Student: The target is a TIGR02594 family protein from Cytophagales, with this sequence: MLETASSQAHVKEKSNRNDHPQIDAYFKAIGWPHPERVAASAKPWCGAFVGWVLKQCAIQTPKGSNLAAVAAYNAMKKLHLPAGSHAIPGDVVTYRTWSHVEFVTNWPLDPRIRVFYAVGGNTTAGNSIQGVYVNIPRPKNYVRHIVRLIPEV

The starting binder is a nanobody of 125 residues: QVQLVESGGGLVQTGGSLRLSCAASGRISSNFIIGWFRQAPGKEREFVSSIKLSDGKTFYANSVKGRFTISRDNAKNTVYLQMNSLKAEDTAVYYCAAMFSKFGPGRDEDFYVYWGQGTQVTVSS

Here is the predicted structure of the unmutated complex.
């Protein structure tokens, strides 16, 4: 799953207007039949990227979920970990007051370490160019939900 | 990746001045807040000052207001801390750090995701 997400690190937008051709592939994989006909301004794609990775890995998601919407991940209440939980690599995270969704790549367990690392799309890693970025540091305290989509054995 | 390197620390007498520099290498943009923190021996690390790179808005800890000035050079990806009227209680290791501005106003160290190695400032009487 994380290898699949990281394989997309070449996806960088030219205009930051949701305009890279791979973005339509993300929407198509999550069930949009004609994403190329939708205006680029209507295609924020962090959720579609996460959904595409889940589909490539055959990970089950709740029926009828619009995986392009961050709200769908926030609505997966049976899959949310309790407050204060630690994430594992491959968990999905959403954020407080920021409509965004990513995969966890590394969640240090040492409580003195206040950051974790993520892979996500429709974001930056310190420049102004939107794209897919790997191992982005994020504050643990800003996480809204940890969503565990990987089935238990 | 962003790397931060502090410079300009050293030994100075009370009432003196120093200018610290925080040079960013890598991809730094207007999406960041750059902050200065300090840790004196035997004390918790504390906020000193921050600057939001999008609009230049600054914040200062009460203990340094009127004595310290944070500024930036957009062309060089460098943030400065001008420290005037230095006191013995300003003796500390000074760290520069960076956070994404969307995570908060830049006073809480828990939101800073990139850190420099620190530079020693010693104020002697």
């Amino acid at each position: 799953m994380l290898e699949t997400a990281s394989s997309q690190a070449h996806v960088k937008e030219k205009s930051n207007r949701n305009d890279h051709p791979q973005i339509d592939a993300y929407f198509k994989a999550i069930g949009w039949p004609h994403p190329e006909r939708v205006a680029a301004s209507a295609k924020p794609w962090c959720g579609a990227f996460v959904g595409w990775v889940l589909k490539q890995c055959a990970i089950q998601t709740p029926k009828g979920s619009n995986l392009a919407a961050v709200a769908a991940y926030n609505a997966m209440k049976k899959l949310h970990l309790p407050a204060g939980s630690h994430a594992i690599p491959g968990d999905v995270v959403t954020y407080r007051t920021w409509s965004h969704v990513e995969f966890v790549t590394n969640w240090p367990l040492d409580p003195r370490i206040r950051v974790f690392y993520a892979v996500g799309g429709n974001t930056t890693a310190g420049n102004s160019i939107q794209g897919v970025y790997v191992n982005i540091p994020r504050p643990k305290n800003y996480v809204r939900h940890i969503v565990r989509l990987i089935p238990e054995v | 990746q962003v790397q931060l390197v502090e410079s300009g620390g050293g030994l100075v007498q009370t009432g003196g001045s120093l200018r610290l520099s925080c040079a960013a290498s890598g991809r730094i943009s207007s999406n960041f807040i750059i902050g200065w923190f300090r840790q004196a021996p035997g004390k918790e690390r504390e906020f000193v000052s921050s600057i939001k790179l999008s609009d230049g808005k600054t914040f200062y800890a009460n203990s340094v207001k009127g004595r310290f000035t944070i500024s930036r050079d957009n062309a060089k990806n460098t943030v400065y801390l001008q420290m005037n009227s230095l006191k013995a209680e300003d003796t500390a290791v000074y760290y520069c750090a960076a956070m994404f501005s969307k995570f908060g106003p830049g006073r809480d160290e828990d939101f800073y995701v990139y850190w420099g190695q620190g530079t020693q400032v010693t104020v002697s009487s």

How does it sit on the target?

Tutor: All the structures and binding outcomes we discuss are computed, not measured. Numbering runs sequentially along each chain, without an antibody scheme.

In the binder's CDR1 loop, Arg27, Ile28, Ser29 and Phe32 gather around a target loop at Gly126. In CDR3, Phe103 lies against target Trp98, Arg138, Pro139 and Tyr142, while Val113 covers target strand residues Val115 and Pro137 through Pro139. Binder Asp110 forms a salt bridge with target Arg114. This design begins as the current lead.

Student: What happens in the trial of I28L+F103K?

Tutor: The pair is predicted to be harmful. Binder Ile28 has a backbone hydrogen bond to target Gly126, and Phe103 sits among target rings, but the variant has no reliable placement. Lysine probably suits that site poorly, since it replaces a flat ring with a positive charge near target Arg138. The two mutations arrive together, though, so neither can take sole blame.

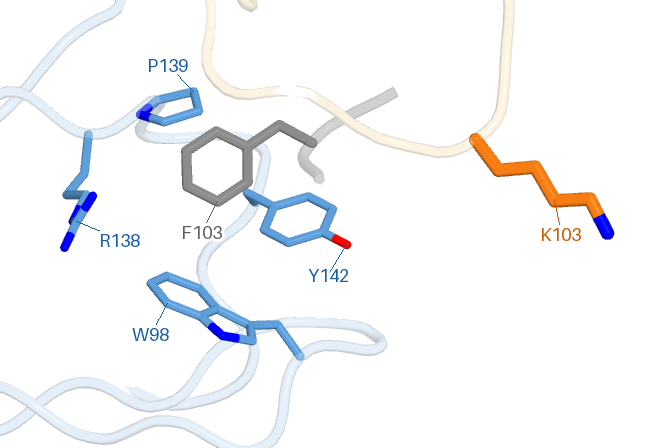
F103K laid onto the earlier pose, with the old side chain in gray, the new one in orange, and target Trp98, Arg138, Pro139 and Tyr142 in blue. Each close-up shows one of several predicted models, with close polar atoms joined by dashes; some don't hold up in repeat predictions, and the text doesn't count them.

Student: How about S29T+V113W?

Tutor: This is also predicted to be harmful. Binder Ser29 hydrogen-bonds to the backbone of target Gly126, and Val113 rests on the target strands. The variant's pose is too uncertain to show new contacts. Tryptophan may be too bulky for the valine's space, and threonine's branch may crowd the CDR1 contact.

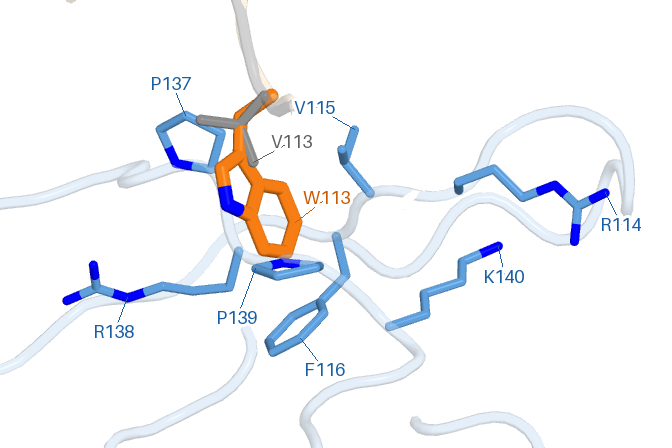
V113W laid onto the earlier pose, near target Val115, Pro137, Arg138 and Pro139.

Student: And N31I+F103Y?

Tutor: The prediction is that they are harmful. Asn31 in CDR1 only grazes target Thr124 and Asn127, whereas binder Phe103 is well surrounded. No convincing pose emerges afterward. Tyrosine keeps the ring, but its hydroxyl may lack room or a partner, and isoleucine could leave a greasy group exposed.

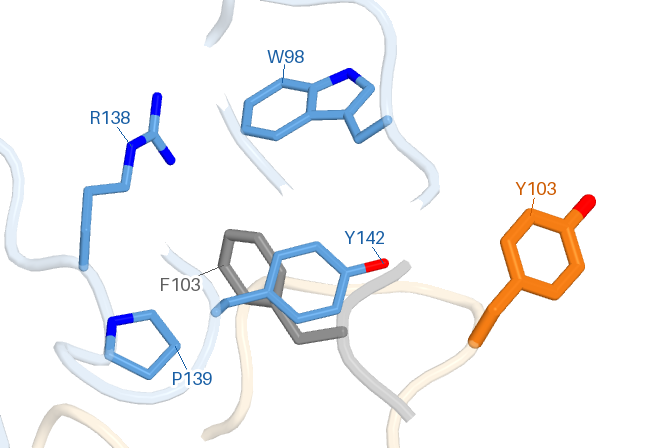
F103Y superimposed on the earlier pose, with target Trp98, Arg138, Pro139 and Tyr142.

Student: What does F100D+D110E do?

Tutor: It is predicted to be harmful. In CDR3, Phe100 leans on target Ala125, and Asp110 pairs with target Arg114 while hydrogen-bonding to target Asn141. Glutamate keeps the charge but reaches farther, which could spoil that geometry. Without a dependable pose, the part played by the new Asp100 is unclear.

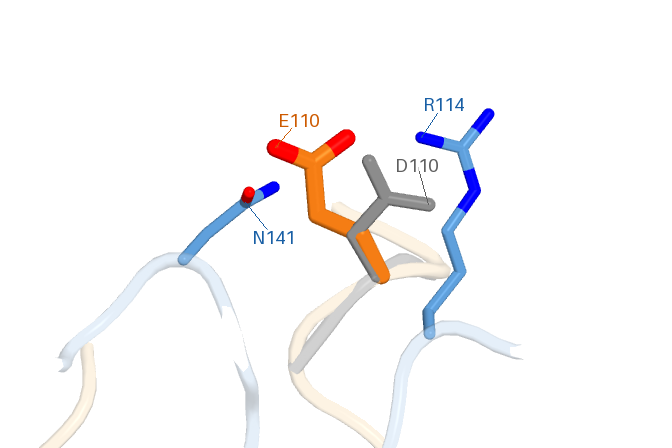
D110E placed on the earlier pose, beside target Arg114 and Asn141.

Student: What about K102V+D110N?

Tutor: Again the mutations are predicted to be harmful. Binder Lys102 lies against target Trp98, and its backbone hydrogen-bonds to target Tyr142. Short, branched valine may fail to reach that tryptophan or may bend the loop differently. Asparagine at binder position 110 cannot form the salt bridge. These are inferences, because the variant cannot be placed with confidence.

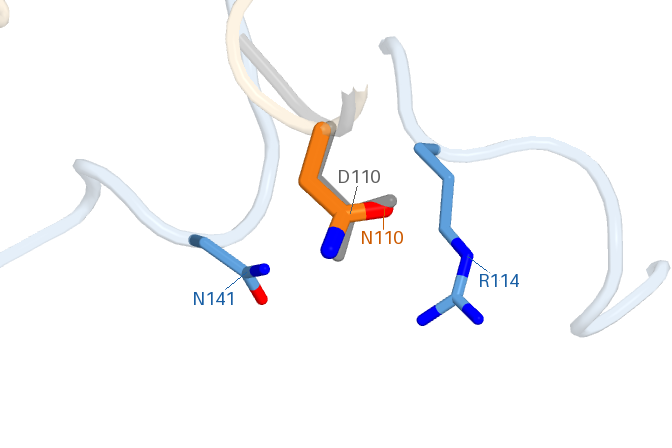
D110N laid onto the earlier pose, with target Arg114 and Asn141.

Student: How does R27V+K102W fare?

Tutor: That combination is predicted to be harmful. Binder Arg27 lies along target Gly126 and Asn127, and Lys102 along target Trp98. Both long, flexible, charged side chains become hydrophobic ones, and the resulting pose is unreliable. A rigid tryptophan may not fit where lysine can bend.

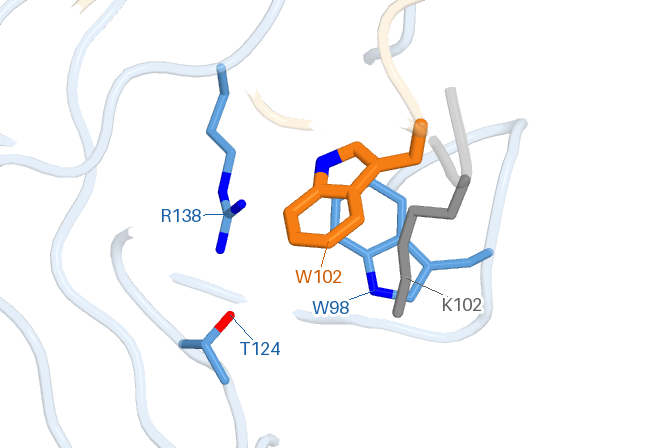
K102W with target Trp98, Thr124 and Arg138.

Student: What comes of F32Y+D110S?

Tutor: It is predicted to be helpful, and the variant becomes the current lead. Binder Tyr32 keeps the phenylalanine's contact with target Gly126 and adds a hydrogen bond to its backbone. Glycine has no side chain, so its backbone is easy to approach. Binder Ser110 gives up the salt bridge yet still touches target Arg114 and hydrogen-bonds to target Asn141, suggesting that a small polar group is enough there.

Elsewhere, binder Gln1 gains a hydrogen bond to the backbone of target Val134, Val2 meets target Gly126, and Phe100 meets target Trp98, while Arg27 loses its packing against target Asn127. The benefit could come from either mutation or both.

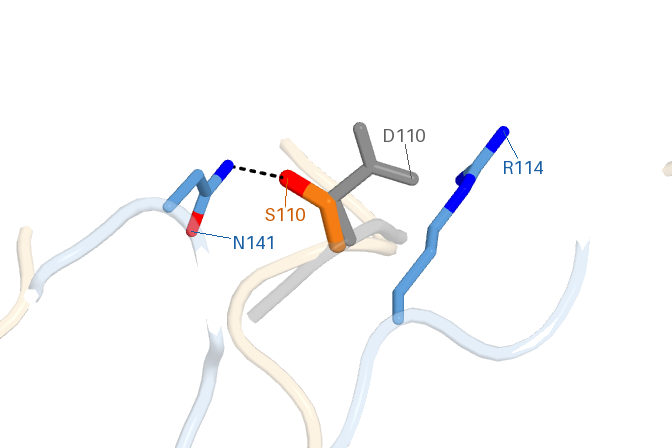
D110S beside target Arg114 and Asn141.

Student: With those carried forward, what does S29K+V113I do?

Tutor: It is predicted to be harmless, about level with the current lead, which stays. The binder sits differently, however. Ser29 contacts target Gly126 through Ser128, whereas Lys29 finds no steady partner. Binder Ile113 meets target Trp98 and Tyr142 instead of the strands beneath the valine. So this trial does not show that isoleucine fits the original site.

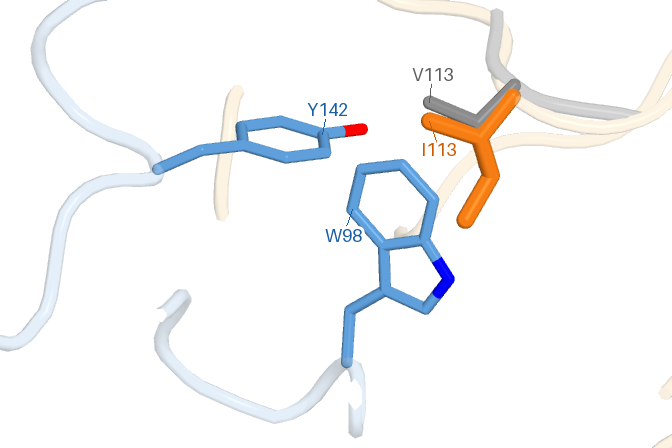
V113I with the old binder laid onto the new pose, near target Trp98 and Tyr142.

Student: And F100D+F111A?

Tutor: This pair is predicted to be very helpful, and both mutations join the current lead. Binder Phe100 touches target Trp98, but Asp100 has no stable target contact. Also in CDR3, Phe111 covers target Pro139, Asn141 and Tyr142, while Ala111 touches only Tyr142.

Their neighbors adjust. The backbone of binder Lys102 switches its hydrogen bond from target Tyr142 to target Thr97. Binder Phe103 now bonds through its backbone to target Tyr142 and also reaches target Tyr95. Removing two bulky rings plausibly lets CDR3 settle better. F100D also appears in a harmful pair with D110E, so we cannot call it helpful by itself.

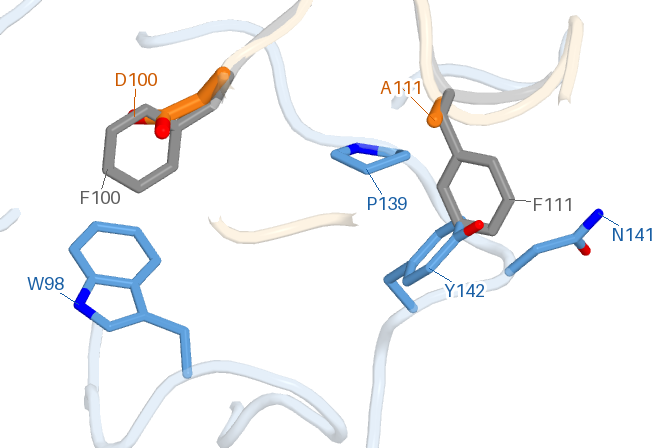
F100D+F111A with target Trp98, Pro139, Asn141 and Tyr142.

Student: What is the outcome of R27Q+Y114F?

Tutor: The change is predicted to be harmless, with no real gain, so it is not carried forward. Binder Arg27 and its glutamine replacement both merely brush the target's Gly126 loop. In CDR3, Phe114 keeps the tyrosine's contact with target Pro137 but loses its hydrogen bond to the backbone of target Ala125. The hydroxyl therefore seems dispensable when the ring remains.

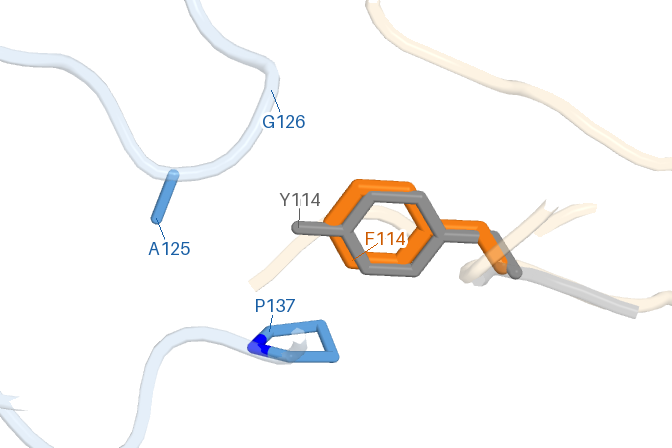
Y114F near target Ala125, Gly126 and Pro137.

Student: How about Y32L+F103Y?

Tutor: They are predicted to be very harmful. Leucine cannot reproduce binder Tyr32's side-chain hydrogen bond to target Gly126. Binder Phe103 is surrounded by target Tyr95, Trp98, Pro139 and Tyr142, where an added hydroxyl may be hard to accommodate. Neither variant containing F103Y has a trustworthy pose, which casts suspicion on that mutation without isolating it.

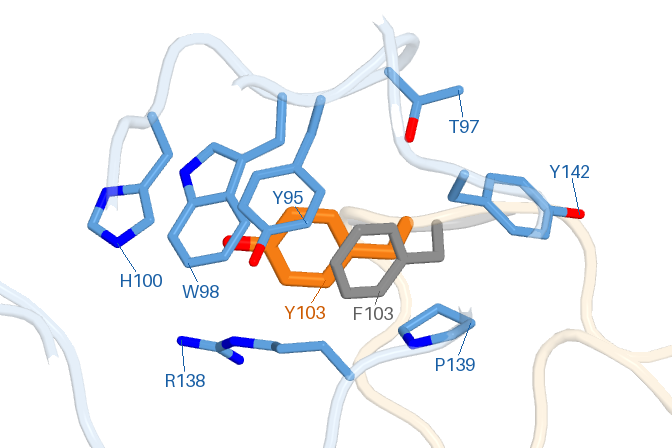
F103Y laid onto the earlier pose, among target residues including Tyr95, Trp98, Pro139 and Tyr142.

Student: What happens with I28H+S110F?

Tutor: A very harmful effect is predicted. Binder Ile28 only skims target Gly126 in the current lead, but Ser110 sits against target Asn141 and hydrogen-bonds to it. Phenylalanine removes the hydroxyl and adds considerable bulk, which might push CDR3 away. The new contacts are too uncertain to check that idea.

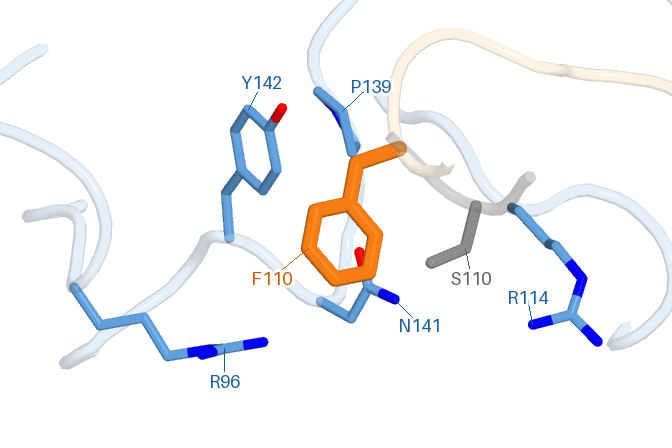
S110F with target Arg96, Arg114, Pro139, Asn141 and Tyr142.

Student: And S101E+K102R?

Tutor: This trial is predicted to be very harmful too. Binder Ser101 has no regular target partner, while Lys102 engages target Thr97 and Trp98. The variant finds no clear pose, even though arginine preserves the positive charge. Its broader tip may fit poorly, or glutamate next to binder Asp100 may distort the loop through charge repulsion.

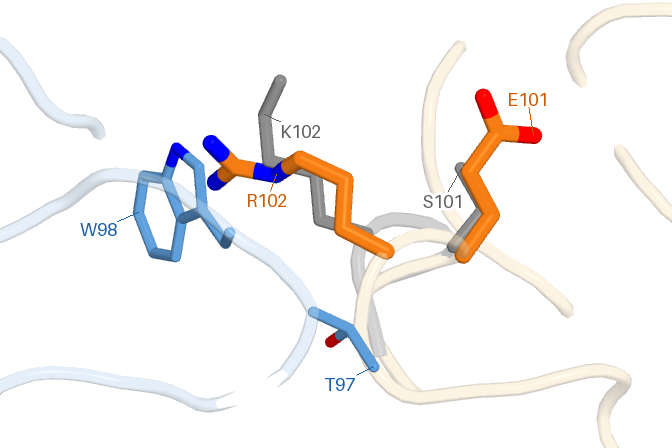
S101E+K102R superimposed on the earlier pose, beside target Thr97 and Trp98.

Student: What does I28L+Y112F do?

Tutor: It is predicted to be very harmful. Both before and after, binder position 28 just grazes target Gly126, and position 112 in CDR3 just grazes target Val115, so the local contacts do not explain the result. Farther away, binder Ser29 gains contact with target Asn127, but Lys102 loses its bond to target Thr97 and Phe103 loses contact with target Tyr95. An indirect change in loop shape is possible.

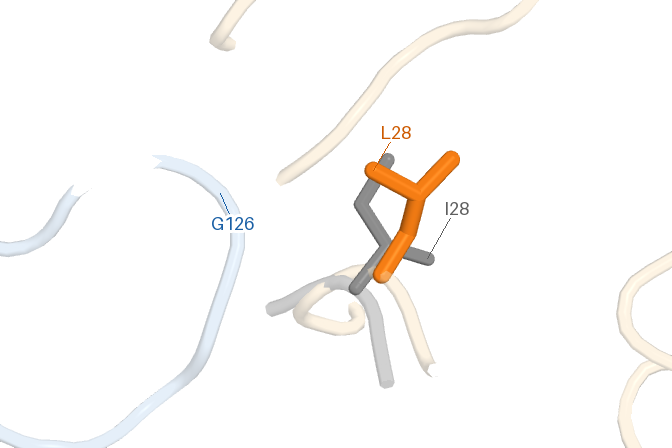
I28L next to target Gly126.

Student: How does V113Y+Y114R compare?

Tutor: Against the current lead, it is predicted to be very harmful. Binder Val113 fits against the target strands, and Tyr114 lays its ring on target Pro137 while bonding to target Ala125. No reliable pose remains. Tyrosine may overfill the valine's site, as tryptophan might, and arginine lacks the aromatic face that suits proline.

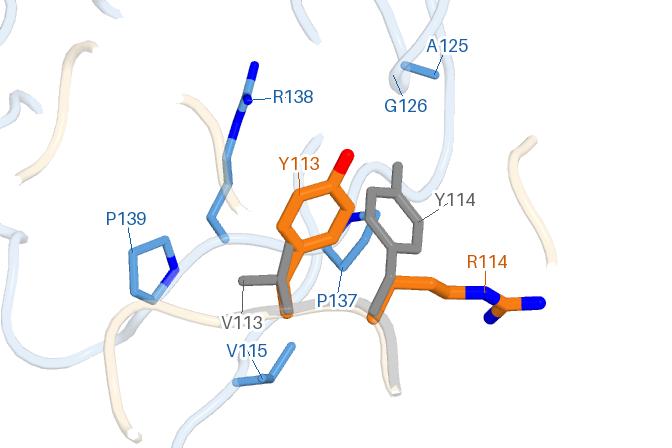
V113Y+Y114R laid onto the earlier pose, with target Val115, Ala125 and Pro137 through Pro139.

Student: What about S29N+S110T?

Tutor: These mutations are predicted to be very harmful. Binder Ser29 pairs backbone to backbone with target Gly126, and Ser110 hydrogen-bonds to target Asn141. Threonine keeps a hydroxyl, but its extra methyl could crowd the site, while asparagine might reshape CDR1. The variant's placement is uncertain, so either explanation remains open.

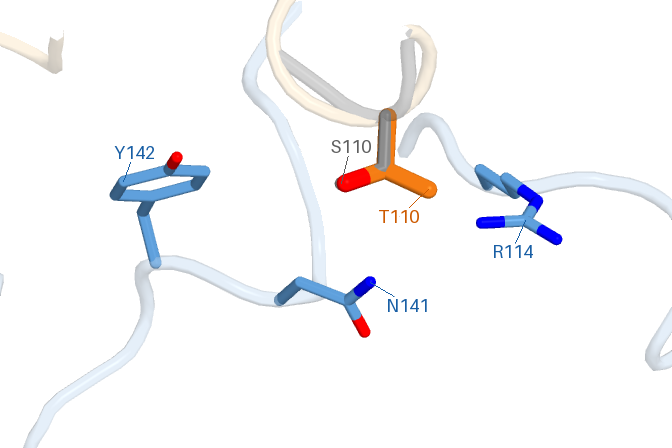
S110T placed on the earlier pose, near target Arg114, Asn141 and Tyr142.

Student: Which design ranks best overall?

Tutor: The one carrying F32Y+F100D+D110S+F111A. It is predicted to be far better than the start, with moderate confidence in its modelled interface. Its sequence is: QVQLVESGGGLVQTGGSLRLSCAASGRISSNYIIGWFRQAPGKEREFVSSIKLSDGKTFYANSVKGRFTISRDNAKNTVYLQMNSLKAEDTAVYYCAAMDSKFGPGRDESAYVYWGQGTQVTVSS

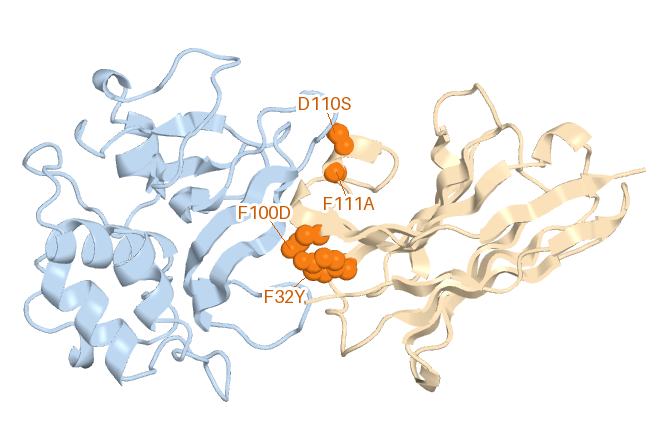
The whole final complex, with the target in pale blue, the binder in pale orange, and side chains that differ from the start as orange spheres.

Student: So what does this target want from a binder?

Tutor: The predictions favor a CDR3 that places Phe103 among target Tyr95, Trp98, Pro139 and Tyr142, with flexible Lys102 beside it and backbone hydrogen bonds to target Thr97 and Tyr142. Binder Asp108 also bonds to that tyrosine. They favor compact, hydrophobic Val113 on the target strands, an aromatic ring at binder position 114 against target Pro137, and small, polar Ser110 at target Asn141. Binder Asp100 and Ala111 together are preferred to two phenylalanines. In CDR1, Tyr32 and the backbone of Ser29 hold target Gly126, with the binder's first two residues adding contacts.

The predictions argue against bulk at binder positions 110 and 113, against replacing Lys102, and against adding a charge or hydroxyl at 103. Even conservative changes at lightly touching binder positions, such as 28 and 112, deserve caution. Since every trial pairs two mutations, each preference for a single position remains an inference.